# Side-chain replacements in a minibinder for a Strongyloidea nucleotidyl transferase

The target is a nucleotidyl transferase from Strongyloidea, possibly one domain of it.

Target sequence: MAFKAVVLVGGPQKGTRFRPLSLQLPKPLFPIAGVPLVEHHIDQLSQLPGLSEIVLLGSYSSDLFTDFIARCQQTYRISIKYAQEQQPMGTAGGLVAQRDSILGDSPEALFVINGDVCGDLPVDEMVNRIASLPNDSCLLLTTEATREQSGNFGNVVIDNAGRIVHYVDKPTTFVSTHISCGVYLMRMSVLMGLKLDSSKNLWFETDVFPKMASSGKLYALHTTRWWSQTKTAA

Starting binder: MDRKEARHRLRRRLELEGALQDLLAAGVLEKELTPEQEEAFERIVERFISIFKRQYSMSREEFDREIDELIEEIKKLKKSVE

All structures here are computed rather than measured, as is every verdict on whether binding strengthens, weakens or holds steady.

## R13->Y and Q21->Y

Problem: What happens when the binder's first helix receives R13->Y and Q21->Y?

Solution: The predicted effect is neutral, so the starting design remains the incumbent, the best so far. Binder R13 lies against target P36 and forms a salt bridge with E39, whereas Y13 meets target L21 and I32 in a different pose. Binder position 21 moves from target T230 to K231. New packing may offset the lost charge pair.

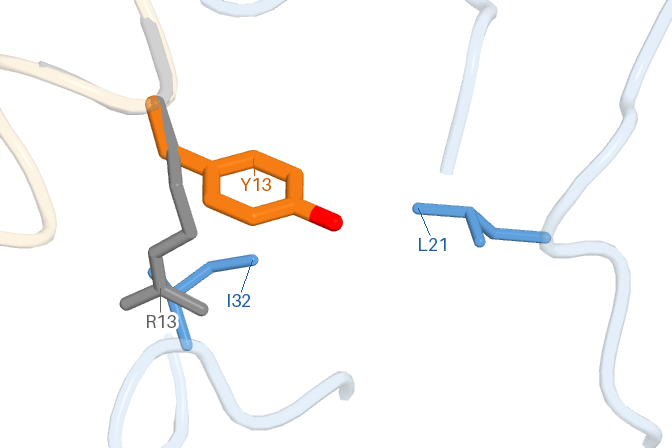
R13->Y, with the old binder overlaid on the new pose, shows the old side chain in gray, the new in orange, and target L21 and I32 in blue. Only one of the repeated predictions is pictured each time, with dashes for its possible hydrogen bonds; the text counts only contacts that most of the models share.

## Q21->E

Problem: How does Q21->E, in the first helix, compare with the incumbent?

Solution: The modelled interaction gets weaker. Binder Q21 rests on target T230, but the glutamate design cannot be placed reliably. Since the two side chains are similar in size, the added charge or lost hydrogen-bond donor may be responsible.

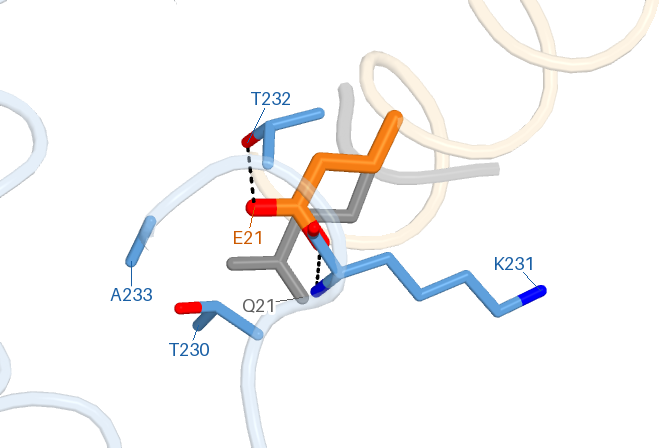
Q21->E is shown with target T230, K231, T232 and A233.

## L24->I and I49->Y

Problem: What follows from pairing L24->I in the first helix with I49->Y in the second?

Solution: The predicted effect is negative. In the incumbent, binder L24 has no consistent partner and I49 only grazes target L29 and I32. The new design's pose is uncertain, and neither replacement can be singled out.

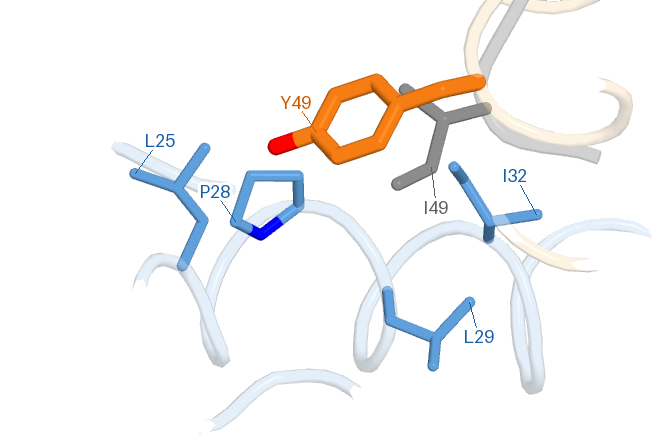
I49->Y is overlaid on the earlier pose beside target L25, P28, L29 and I32.

## E30->H and F41->L

Problem: Do E30->H in the binder's loop and F41->L in its second helix alter the prediction?

Solution: The modelled interaction stays about the same, and neither is kept. Neither original residue steadily touches the target. Afterwards, binder H30 brushes target Q24, binder L41 remains unengaged, and binder E17 gains contact with target L37, apparently to little effect.

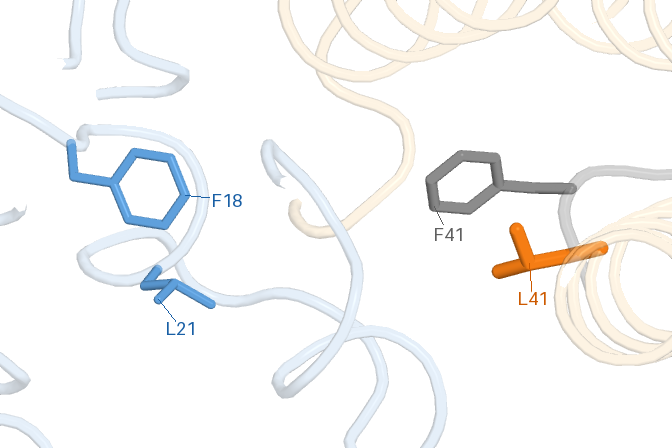
F41->L appears with target F18 and L21.

## L29->E

Problem: What does L29->E do in the binder's loop?

Solution: The modelled interaction gets much weaker. Binder L29 has no stable target contact and the new design has no dependable pose, so contacts offer no explanation. Leucine may support the binder's own fold in a way a charged residue cannot.

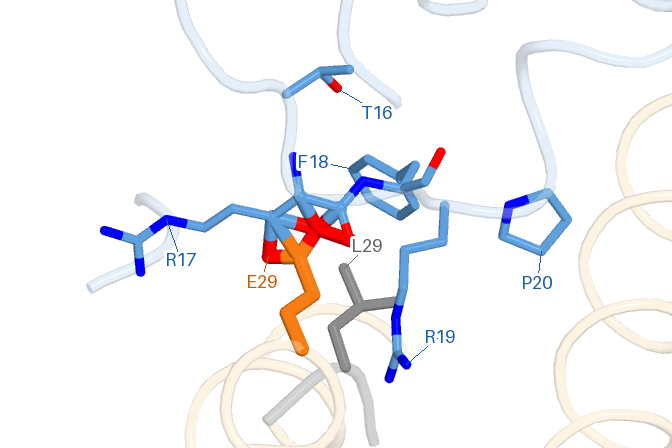
Binder L29->E is drawn near target R17, F18 and R19.

## R3->F and F41->H

Problem: How does a design fare with R3->F in the first helix and F41->H in the second?

Solution: Its predicted effect is strongly negative. Binder R3 hydrogen-bonds to target S46 and the backbone of Y76, and also leans on Y76, while binder F41 has no steady partner. A phenylalanine side chain cannot make those bonds, but with two replacements and no trustworthy pose, the cause stays open.

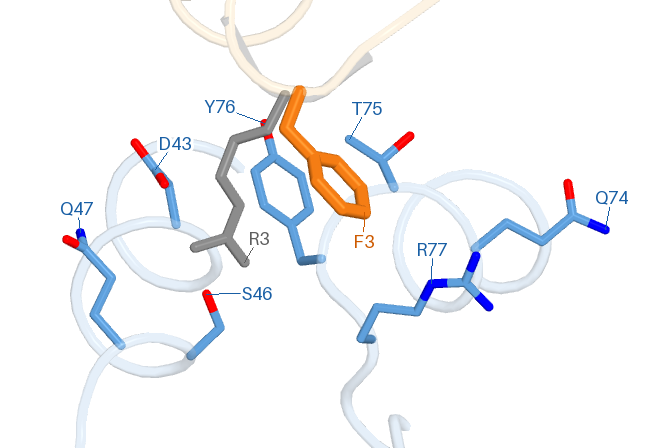
R3->F is superimposed on the earlier pose near target D43, S46 and Y76.

## R7->H and L29->P

Problem: What results from R7->H in the first helix together with L29->P in the loop?

Solution: A far weaker modelled interaction results, with no reliable pose. Binder R7 forms a salt bridge with target D43 and a hydrogen bond with Q47, which the shorter, mostly neutral histidine would struggle to match. Binder L29 has no steady target contact, but proline could distort the loop. Either replacement may contribute.

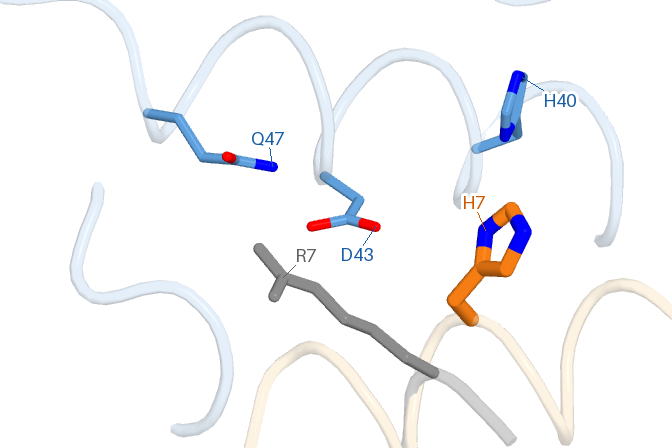
R7->H is shown beside target H40, D43 and Q47.

## L29->I

Problem: What is the effect of L29->I in the binder's loop?

Solution: The predicted effect is negative, though less so than with glutamate. The pose is again uncertain, leaving contacts uninformative. Isoleucine is hydrophobic too but branches closer to the backbone, which suggests that leucine's shape matters here.

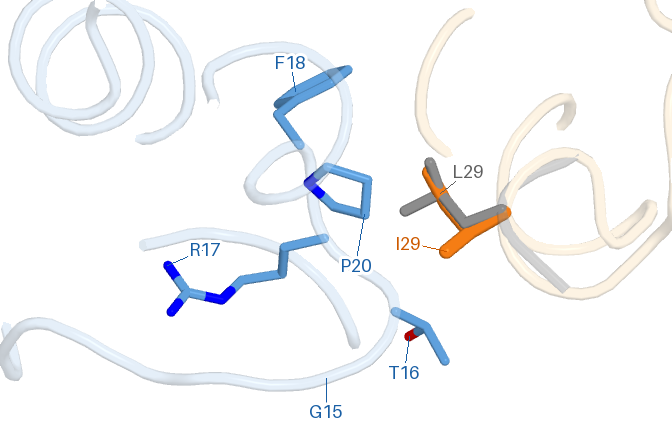
Binder L29->I is laid onto the earlier pose near target T16, R17 and F18.

## F48->W

Problem: How does the prediction respond to F48->W in the second helix?

Solution: The modelled interaction gets stronger, and this design becomes the incumbent. Binder F48 sits against target L29 and I32, of which W48 keeps L29. Elsewhere, binder E17 gains target P36 and L37, and binder V45 gains target P26. The larger ring may reseat the helices on this hydrophobic surface.

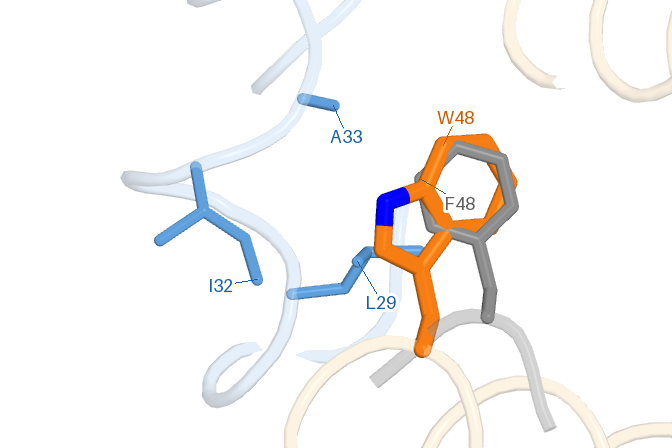
F48->W appears with target L29, I32 and A33.

## I49->F

Problem: With W48 in place, what does the neighbouring replacement I49->F do?

Solution: The predicted effect is neutral, so I49 stays. Isoleucine touches target P28, while phenylalanine reaches target K27 and I32. Binder V45 also loses target P26, so the ring seems to exchange contacts without a net gain.

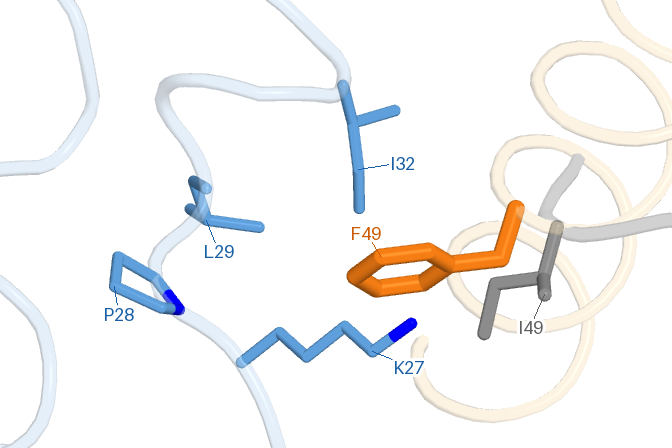
I49->F is drawn with target K27, P28, L29 and I32.

## E15->A and L20->Y

Problem: What comes of combining E15->A and L20->Y in the first helix?

Solution: The predicted effect is positive, and both join W48 in the incumbent. Binder position 15 has no steady target contact before or after. Binder L20 touches target L25, whereas Y20 lies on target L29. Meanwhile, binder L24 and V45 lose target L25 and P26, respectively. These contacts do not reveal which replacement helps.

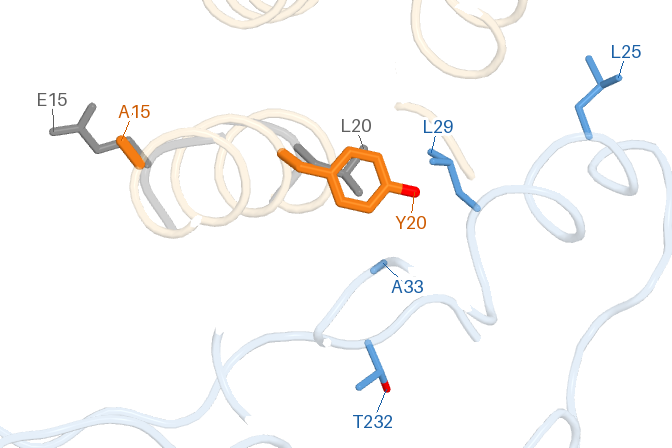
L20->Y and E15->A are shown with target L25, L29, A33 and T232.

## L14->V and V45->A

Problem: How do L14->V in the first helix and V45->A in the second affect the design?

Solution: The modelled interaction becomes much weaker. Binder L14 covers target P36 and L37, but valine reaches only P36. Binder V45 presses on target L29, which alanine scarcely reaches. Both smaller side chains probably leave hydrophobic gaps, although their shares of the loss cannot be separated.

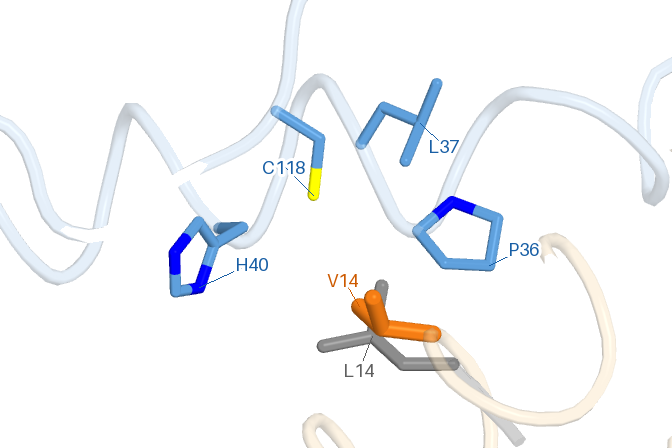
L14->V appears beside target P36, L37, H40 and C118.

## E17->H

Problem: What does E17->H, midway along the first helix, do to predicted binding?

Solution: The modelled interaction gets stronger, and H17 is carried forward. Binder E17 contacts target A33, P36 and L37 and hydrogen-bonds to the backbone of G34. Histidine instead rests on target L37 and T230, while binder V45 gains target L25. A mostly neutral ring may suit this largely nonpolar patch better than a carboxylate.

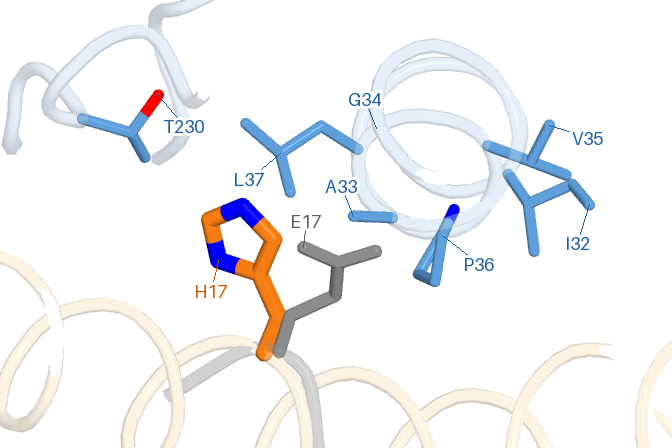
E17->H is drawn with target A33, G34, P36, L37 and T230.

## Y20->L

Problem: Now that H17 is present, what happens if Y20->L restores the original leucine?

Solution: The modelled interaction is essentially unchanged, and the incumbent keeps Y20. Tyrosine contacts target L29 and A33, while leucine only skims A33. Binder R7 gains a hydrogen bond to target Q47, which may compensate. Tyrosine appears dispensable in this setting.

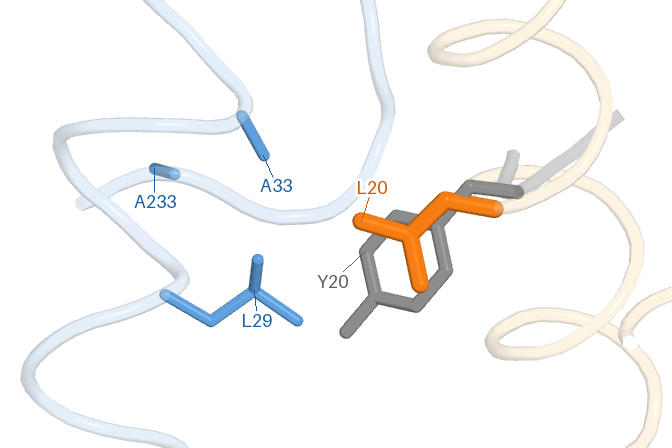
Y20->L is shown near target L29, A33 and A233.

## R3->Y and Y20->L

Problem: What if R3->Y accompanies Y20->L in the first helix?

Solution: Together they have a negative predicted effect. Binder R3 forms a salt bridge with target D43 and hydrogen-bonds to its backbone and to S46. Tyrosine keeps contact with target Y76 and hydrogen-bonds to D43, but loses the charge pair and the S46 bond. Binder L20 again just grazes target A33. Because Y20->L alone is neutral, losing arginine is the likelier cause.

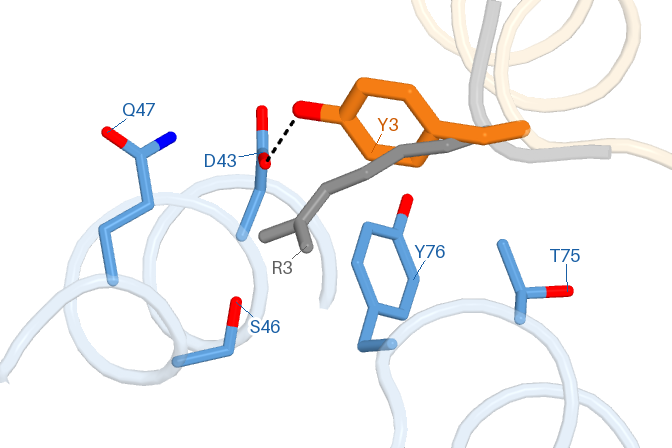
R3->Y appears with target D43, S46 and Y76.

## E38->Q

Problem: Does E38->Q in the second helix move the prediction either way?

Solution: The predicted effect is neutral, and E38 stays. Glutamate has no consistent target partner and glutamine only brushes target L25, so the charge at this peripheral site seems unimportant.

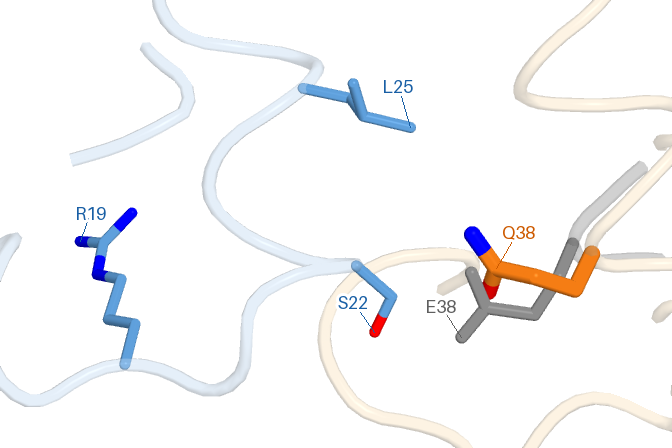
E38->Q is drawn near target R19, S22 and L25.

## Y20->L and L24->F

Problem: How does the first-helix pair Y20->L and L24->F compare with the incumbent?

Solution: The modelled interaction gets weaker. Binder Y20 contacts target L29 and A33, and binder L24 contacts target K231, but neither replacement finds a steady partner. The pose shifts, and binder Q21, V45 and F52 lose target K231, L29 and V35, respectively, although binder R7 gains a hydrogen bond to target Q47. With Y20->L neutral alone, the bulky phenylalanine is the likelier cause, at least in this pairing.

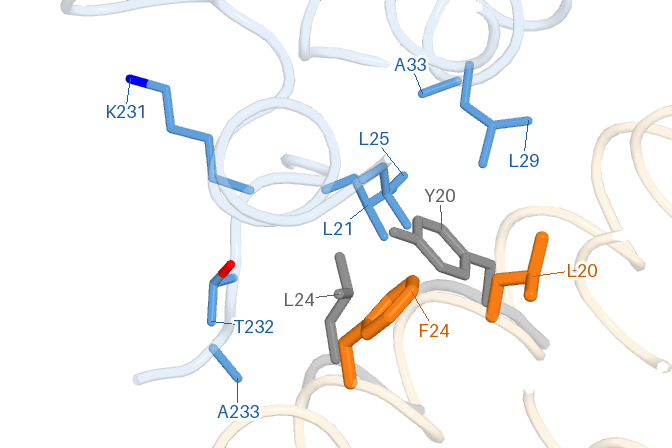
L24->F and Y20->L are shown with target L25, L29, A33 and K231.

## The overall best design

The best design carries E15->A, E17->H, L20->Y and F48->W. Its modelled interaction is far stronger than the starting binder's, and its interface is predicted with confidence.

Final binder: MDRKEARHRLRRRLALHGAYQDLLAAGVLEKELTPEQEEAFERIVERWISIFKRQYSMSREEFDREIDELIEEIKKLKKSVE

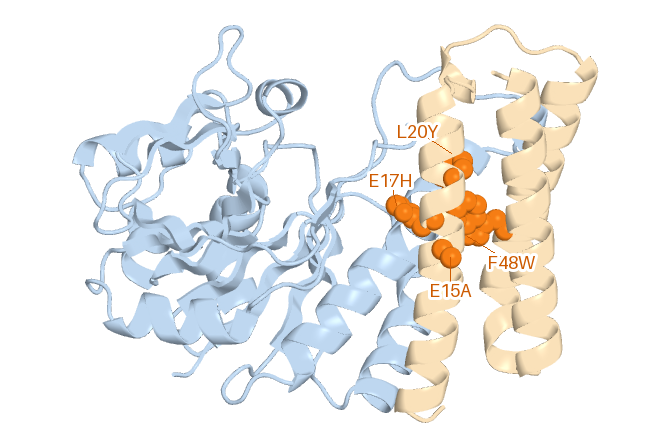
The final complex shows the target in pale blue and the binder in pale orange, with side chains that differ from the start as orange spheres.

## What this target wants from a binder

The predictions favor a hydrophobic face bordered by positive charge. Arginines at binder positions 3 and 7 pair with target D43. Binder R13 pairs with target E39, though a differently posed design does about as well without it.

Along the first helix, binder L10 and L14 supply aliphatic bulk around target P36 and H40. Histidine is favored over glutamate at binder position 17, beside target L37 and T230, and binder Q21 and L24 reach target K231. On the second helix, binder V45 and W48 cover target L29, with tryptophan preferred to phenylalanine. Binder I49 and F52 meet target I32, and binder Y56 rests on target R71.

The predictions argue against glutamate at binder position 21, shrinking L14 and V45 together, and probably aromatic residues at positions 3 and 24. They also favor keeping the binder's loop L29, even though it makes no steady contact with the target.